# An antibody interface with a sulfur carrier protein

The target is the molybdopterin synthase sulfur carrier subunit from Alphaproteobacteria. The site spans a strand surface, neighboring helices and loops, and the C-terminal tail.

Target sequence: MNLKYFAWIAEIIDKREESLEIPSGIETIGQLIDYLSSIDEAYKKAFEKRKSIKFAVNRVLVNENELISKADEVAFFPPMTGG

Starting antibody Fv: VH: QVQLVQSGAEVKKPGASVKVSCKASGYLEPVGTYNWVRQAPGQGLEWMGLIPPANDDTNYAQKLQGRVTMTTDTSTSTAYMELRSLRSDDTAVYYCARDEVLREEIYWGQGTLVTVSS VL: DIQMTQSPSSLSASVGDRVTITCKASQNIYRDLGWYQQKPGKAPKRLIYSGSTLSSGVPSRFSGSGSGTEFTLTISNLQPEDFATYYCQQTYSSDNTFGQGTKLEIK

Modelled complex:
């Protein structure tokens, strides 16, 4: 799965993108966020403002209930790009 | 690229409403966000609010809560900003801007002068 | 809400100079700050986003730095086309805010 981070999210995570192997049983954006938050403090800090974060799967705007697959590109971004 | 064309200048009396349109053309990402920014004569920029076109999850500046409504029509790629109960200090140039977040680019309309006078 | 305090409110400089404009946030905004240039009668143009990233087509003589609460726009080798008003904007909170602006005038 390809993950992309924008603006202050990328700053806190200290990455703009990564390829990550996602455990089986993680099927939604919401579950992905919970998983990422559990494995590193940087993700946990970034996702503390989760309600201020927008999501896209393969460049299409989605909500936390959107189903994801290991081949997807998932982007995390604020409503406006840092100014 | 993306072009934003706003509706023409308007003259209004105090207590009236104004609705400014902003039509986008070109290649638009589904995740783009419209912002509205105004500038009174000789003054700085004031952010008014934003609306995502696919989500309608608006955020308004606190000082404008209750007087402003932002909407989109995705079938025409047009954003709207309505300001109600106009006062003379609402006289400003009103700009729309579209933030194409995944391209990290922002596009601006030409501005719409709204004059509020008796 | 988050207040953005910009300084100086105006400054005069000559072509070739190096100038610095600062912006202070009333609370941590990480790097969720942009810098805008505006010339009379025109829409603003974004120069810098995410605190330090140059927008496409912006000359490298513009640079942004800072994070947290204090941010700096630096213009090196000032050119005639750089005389304008500059604004910072935070987009961290749901109630975005601009600084008051800095008018850069030719000396």
């Amino acid at each position: 799965m390809n993950l992309k981070y924008f603006a202050w999210i990328a700053e806190i995570i200290d990455k703009r993108e990564e390829s990550l192997e996602i455990p089986s049983g993680i099927e939604t954006i919401g579950q992905l966020i919970d998983y990422l938050s559990s494995i590193d403090e940087a993700y946990k800090k970034a996702f503390e403002k989760r309600k201020s974060i927008k999501f896209a799967v393969n460049r299409v705007l989605v909500n936390e209930n959107e189903l994801i697959s290991k081949a997807d590109e998932v982007a995390f971004f604020p409503p406006m790009t840092g100014g | 690229q993306v072009q934003l064309v706003q509706s023409g200048a308007e003259v209004k009396k105090p207590g009236a409403s104004v609705k400014v349109s902003c039509k986008a053309s070109g290649y638009l990402e589904p995740v783009g966000t419209y912002n509205w920014v105004r500038q009174a004569p000789g003054q700085g920029l004031e952010w008014m609010g934003l609306i995502p076109p696919a989500n309608d999850d608006t955020n308004y500046a606190q000082k404008l809560q209750g007087r402003v409504t932002m909407t989109t029509d995705t079938s025409t790629s047009t954003a709207y900003m309505e300001l109600r109960s106009l006062r003379s200090d609402d006289t400003a140039v009103y700009y729309c801007a579209r933030d194409e977040v995944l391209r990290e680019e922002i596009y601006w309309g030409q501005g719409t002068l709204v004059t509020v006078s008796s | 809400d988050i207040q953005m305090t910009q300084s100086p409110s105006s400054l005069s400089a000559s072509v070739g100079d190096r100038v610095t404009i600062t912006c202070k946030a009333s609370q941590n905004i990480y790097r969720d700050l942009g810098w805008y240039q505006q010339k009379p009668g025109k829409a603003p143009k974004r120069l810098i986003y995410s605190g330090s990233t140059l927008s496409s087509g912006v000359p490298s003589r513009f640079s942004g730095s800072g994070s947290g609460t204090e941010f700096t726009l630096t213009i090196s080798n000032l050119q005639p086309e750089d005389f304008a008003t500059y604004y910072c904007q935070q987009t961290y909170s749901s109630d975005n805010t601009f600084g008051q602006g800095t008018k850069l005038e030719i000396k």

All structures and changes in binding are a computational model's assessment of predicted interfaces, not measurements. Antibody residues are marked HC (heavy chain) or LC (light chain) and numbered sequentially along each chain; unmarked residues are the target's. Each round mutates the parent, the best design so far.

## The CDR3 loops and CDR-L1

Problem: Round 1 adds a carbon to a CDR-H3 side chain with HC p.Val101Ile. How does it fare?

Solution: It ranks better and becomes the parent. Valine touches only target Phe77, whereas isoleucine also reaches Pro79 and Met80, probably filling this nonpolar surface more completely.

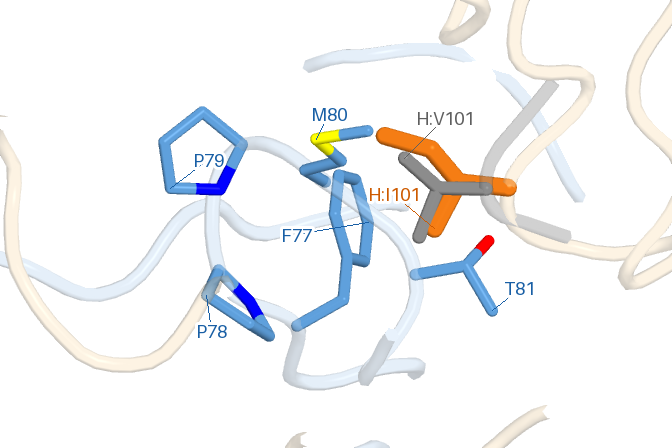
HC p.Val101Ile beside target Phe77, Pro79 and Met80, with the old side chain gray, the new one orange and target residues blue. Dashes in these pictures mark polar contacts in a single prediction; some don't hold up in repeat predictions, and the text doesn't count them.

Problem: What happens when LC p.Tyr92Val removes a ring from CDR-L3 in round 2?

Solution: The modelled interface deteriorates. Tyrosine rests against target Trp8 and hydrogen-bonds to Lys49. Valine, apparently too short, holds no lasting contact.

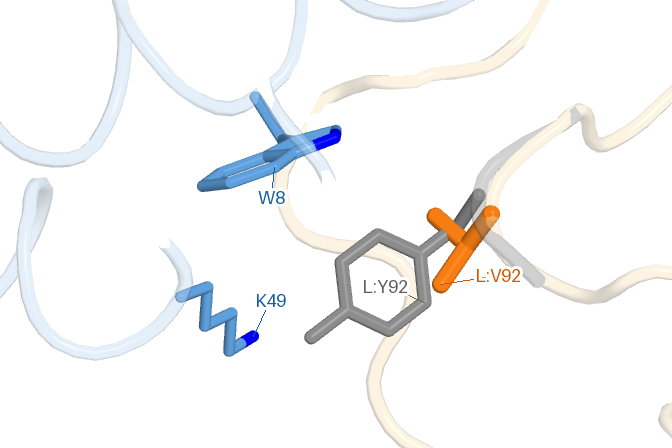
LC p.Tyr92Val with target Trp8 and Lys49.

Problem: Round 3 exchanges nonpolar residues in CDR-H3 through HC p.Leu102Met. What is the effect?

Solution: The variant ranks worse. Methionine retains leucine's contacts with target Phe6 and Arg59 but loses Phe77, suggesting that a flexible, unbranched chain fits these strands less well.

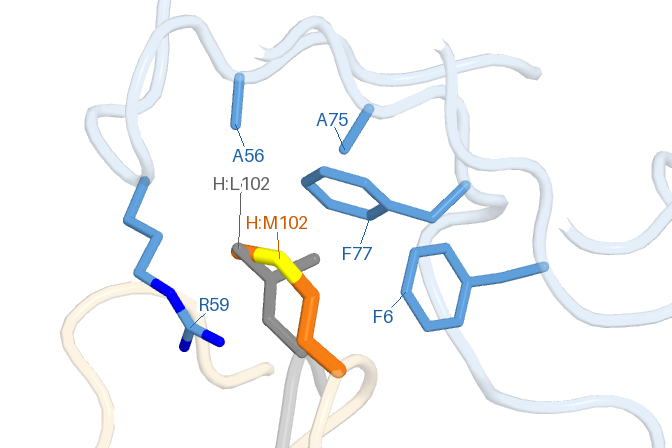
HC p.Leu102Met near target Phe6, Arg59 and Phe77.

Problem: Round 4 puts positive charges into CDR-H3 and CDR-L1 with HC p.Leu102Lys + LC p.Asp32Arg. What follows?

Solution: The pair comes out far behind in the prediction. In the parent, HC Leu102 lies against target Phe6, Arg59 and Phe77, while LC Asp32 touches Ala7, Trp8 and Gly82 and hydrogen-bonds to the Trp8 backbone. The variant cannot be placed reliably, so repulsion from Arg59 and crowding near Trp8 are only possibilities.

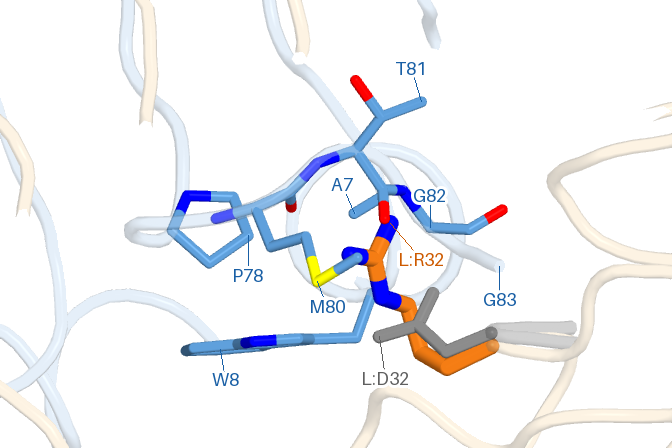
LC p.Asp32Arg, overlaid on the parent's pose, near target Ala7, Trp8 and Gly82.

Problem: How does a larger CDR-L3 ring, LC p.Tyr92Trp, perform in round 5?

Solution: It is computed to be unfavorable. Tryptophan still meets target Trp8 and Lys49, bonding to the latter through its own backbone, but HC Leu50 and HC Ile101 lose contacts with the tail. The added bulk may disturb the fit elsewhere.

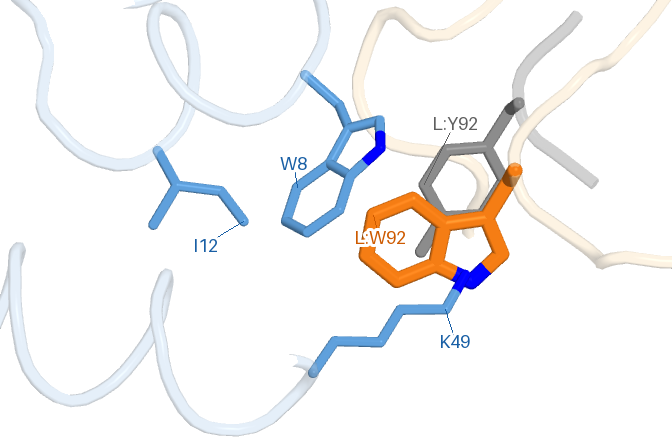
LC p.Tyr92Trp among target Trp8, Ile12 and Lys49.

Problem: Round 6 combines LC p.Tyr30Lys + LC p.Asn96Val, in CDR-L1 and CDR-L3. Where does it rank?

Solution: It ranks worse than the parent. Lysine trades tyrosine's packing against target Trp8, Glu11 and Ile12 for a salt bridge to Glu48. Valine settles against Met80, which asparagine only grazes. The lost helix packing may outweigh both gains, though the mutations are not tested separately.

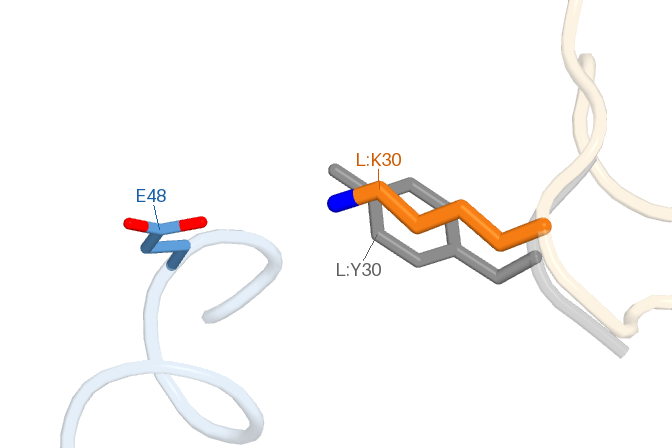
LC p.Tyr30Lys and target Glu48, with the parent overlaid on the new pose.

## Around the target's tail and helices

Problem: What does removing a CDR-H3 charge with HC p.Glu104Thr do in round 7?

Solution: The ranking is essentially unchanged, and the parent stays. Glutamate contacts target Phe6 and Thr81, while threonine merely brushes Thr81. LC Arg46 gains a contact with Thr81, perhaps compensating.

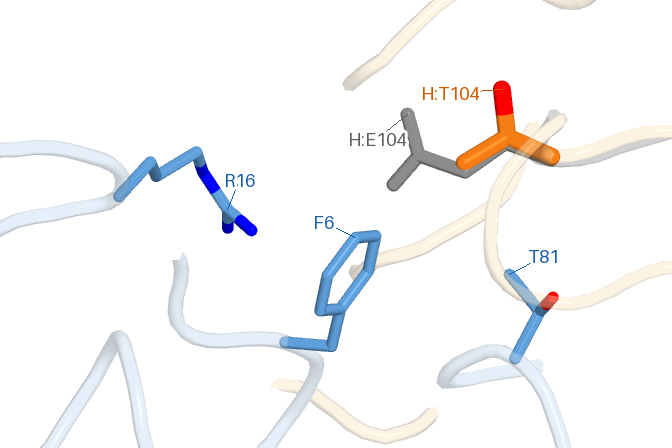
HC p.Glu104Thr with target Phe6, Arg16 and Thr81.

Problem: Round 8 enlarges a CDR-L1 residue with LC p.Leu33Phe. How does the interface respond?

Solution: It deteriorates in the model. Both residues only skim target Gly82 and Gly83, yet LC Tyr30 loses Trp8 and Ile12. The effect may be indirect, through the loop's shape.

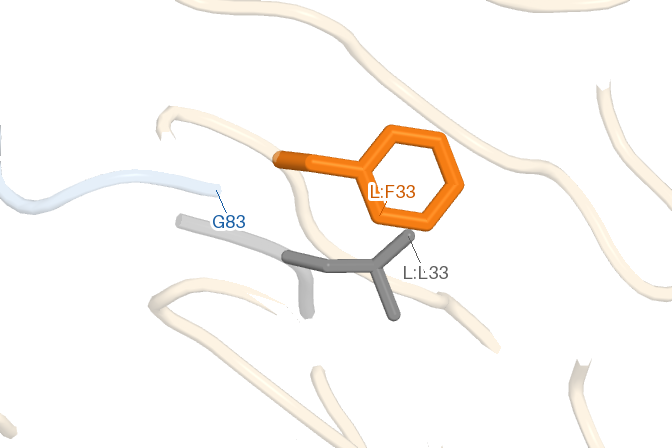
LC p.Leu33Phe beside target Gly83.

Problem: What about the same-sized replacement LC p.Leu33Ile in round 9?

Solution: This also ranks worse. The faint contact with the tail disappears, LC Tyr30 loses target Trp8, and HC Leu50 and HC Ile101 lose Pro79. Both replacements suggest that leucine's particular shape supports the surrounding interface.

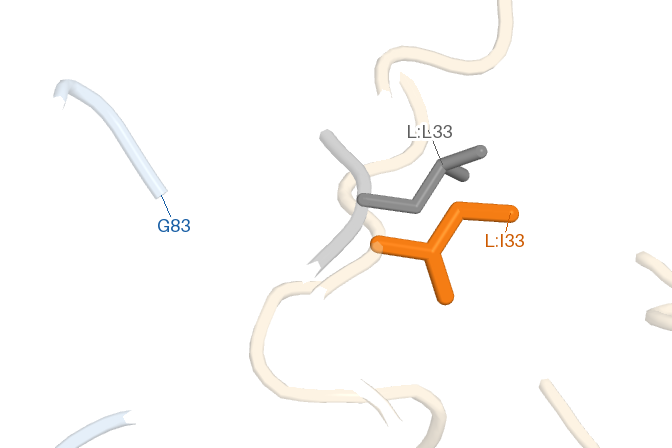
LC p.Leu33Ile beside target Gly83.

Problem: Round 10 alters both CDR1 loops with HC p.Pro30Leu + LC p.Tyr30Met. What results?

Solution: The combination is computed to be unfavorable. The HC position stays peripheral, grazing target Val60 instead of Arg59. Methionine keeps Ile12 but gives up Trp8 and Glu11. A broad ring may suit this helix better, although removing proline could also matter.

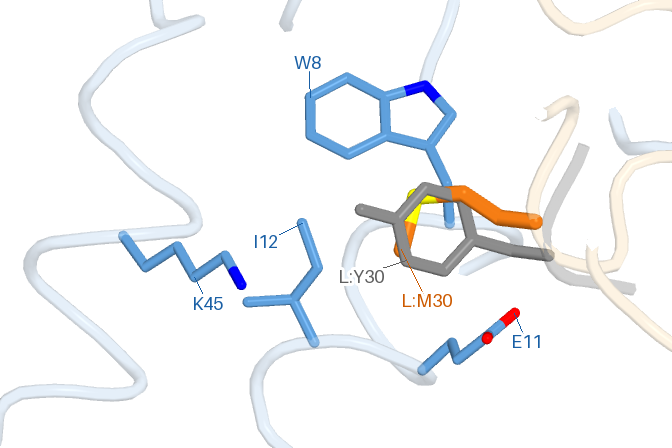
LC p.Tyr30Met near target Trp8, Glu11 and Ile12.

Problem: How do the adjacent CDR-L3 mutations LC p.Thr91Asn + LC p.Tyr92Lys fare in round 11?

Solution: They come out behind in the prediction. Threonine touches target Met80 and hydrogen-bonds to the backbone of Thr81 and Gly83, whereas asparagine hardly reaches the tail. Lysine keeps Trp8 but loses the bond to Lys49. The antibody shifts and HC hydrogen bonds to the tail also break, so the cost may be spread widely.

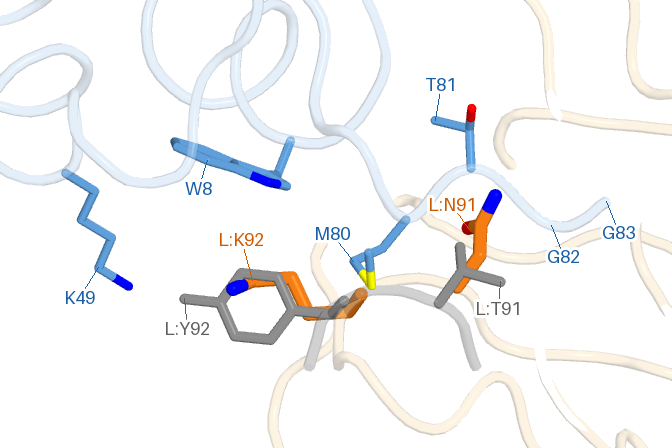
LC p.Thr91Asn + LC p.Tyr92Lys with target Trp8, Lys49 and Met80 through Gly83.

## CDR-H2 and CDR-L3

Problem: Round 12 turns a CDR-H2 amide into an acid with HC p.Asn55Asp. What is the outcome?

Solution: The modelled interface improves, and the mutation is carried forward. Asparagine has no stable partner, but aspartate forms a salt bridge with target Lys54 and touches Leu61, as HC Ala54 now does too. Charge complementarity is the likely reason.

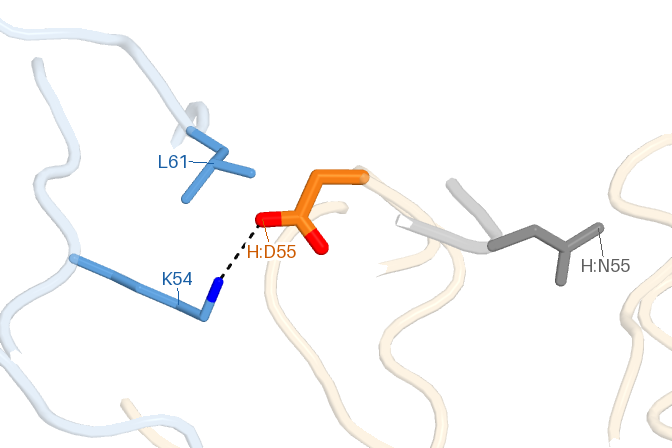
HC p.Asn55Asp with target Lys54 and Leu61, the parent overlaid on the new pose.

Problem: Round 13 changes CDR-H2 and CDR-L3 with HC p.Pro52Tyr + LC p.Asn96Ser. How does it compare?

Solution: The pair is computed to be favorable, and both mutations join the parent. Where proline makes no consistent contact, tyrosine lies against target Lys54, Phe77 and Pro79 and hydrogen-bonds to the Pro79 backbone. Serine meets Met80 more closely than asparagine does. These gains seem to outweigh the hydrogen bonds that HC Thr33 and HC Asp99 lose with the tail's backbone, but neither mutation can be credited alone.

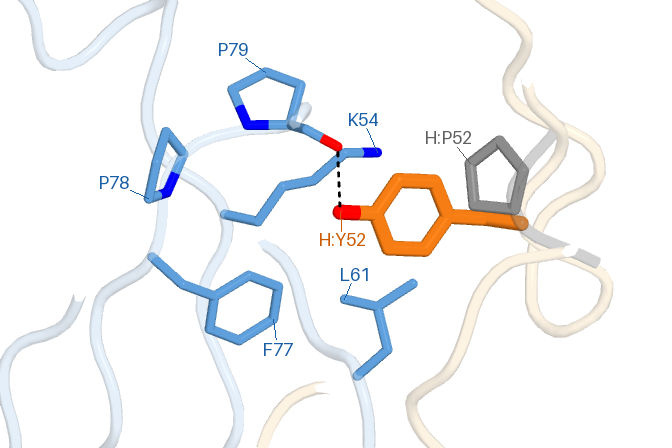
HC p.Pro52Tyr among target Lys54, Phe77 and Pro79.

## CDR-H3 against the strands and tail

Problem: What does an aromatic ring do in round 14, with HC p.Leu102Phe?

Solution: It ranks about level, so leucine stays. Phenylalanine keeps target Phe6 and Arg59 and exchanges Phe77 for Ala56 and Ala75, while HC Glu29 loses its salt bridge to Arg59. The new packing, which methionine lacks in round 3, may offset the losses.

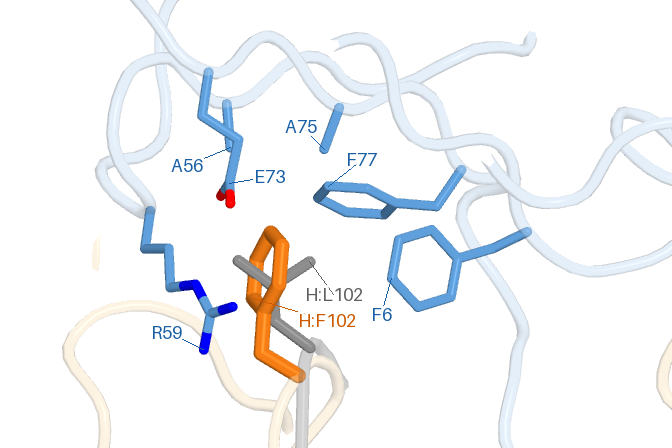
HC p.Leu102Phe with target Phe6, Ala56, Arg59, Ala75 and Phe77.

Problem: Round 15 replaces an acid with a ring through HC p.Asp99Tyr. What changes?

Solution: The prediction barely moves, and the parent is retained. A hydrogen bond to target Thr81 gives way to packing against Thr81 and Gly82, apparently an even trade.

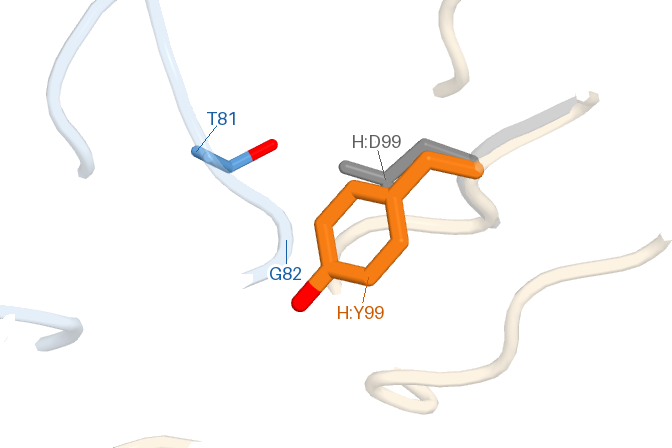
HC p.Asp99Tyr beside target Thr81 and Gly82.

## The whole interface

The best design carries HC p.Pro52Tyr + HC p.Asn55Asp + HC p.Val101Ile + LC p.Asn96Ser. It ranks far better than the start, and its interface is predicted with confidence.

Final sequence: VH: QVQLVQSGAEVKKPGASVKVSCKASGYLEPVGTYNWVRQAPGQGLEWMGLIYPADDDTNYAQKLQGRVTMTTDTSTSTAYMELRSLRSDDTAVYYCARDEILREEIYWGQGTLVTVSS VL: DIQMTQSPSSLSASVGDRVTITCKASQNIYRDLGWYQQKPGKAPKRLIYSGSTLSSGVPSRFSGSGSGTEFTLTISNLQPEDFATYYCQQTYSSDSTFGQGTKLEIK

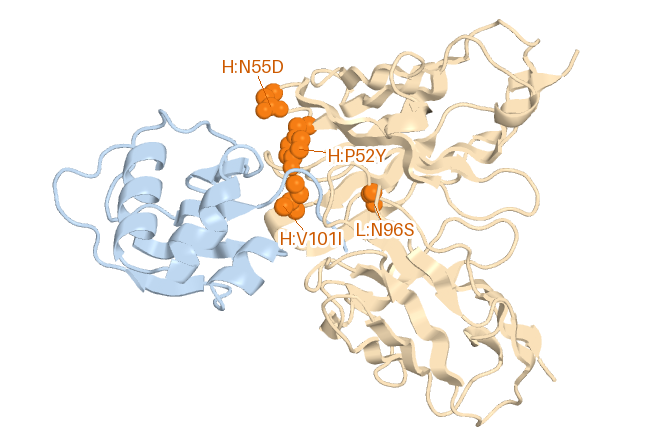
The final complex, with the target pale blue, the antibody pale orange and the mutated side chains as orange spheres.

The predictions favor nonpolar and aromatic cover over target Phe6, Phe77 and Pro79: isoleucine at HC 101, leucine or phenylalanine at HC 102, and tyrosine at HC 52, tested together with LC Ser96 beside Met80. They also favor acids facing target Lys54, where HC Asp55 joins HC Asp57. On the helical side, the preferred design keeps LC Tyr30, LC Asp32 and LC Tyr92 around target Trp8, while LC Thr91 hydrogen-bonds to the tail.

The model tolerates tyrosine at HC 99 and threonine at HC 104 without gain. It argues against methionine at HC 102, resizing LC Tyr92, replacing LC Leu33 despite its scant contact, and especially placing positive charges at HC 102 and LC 32 together.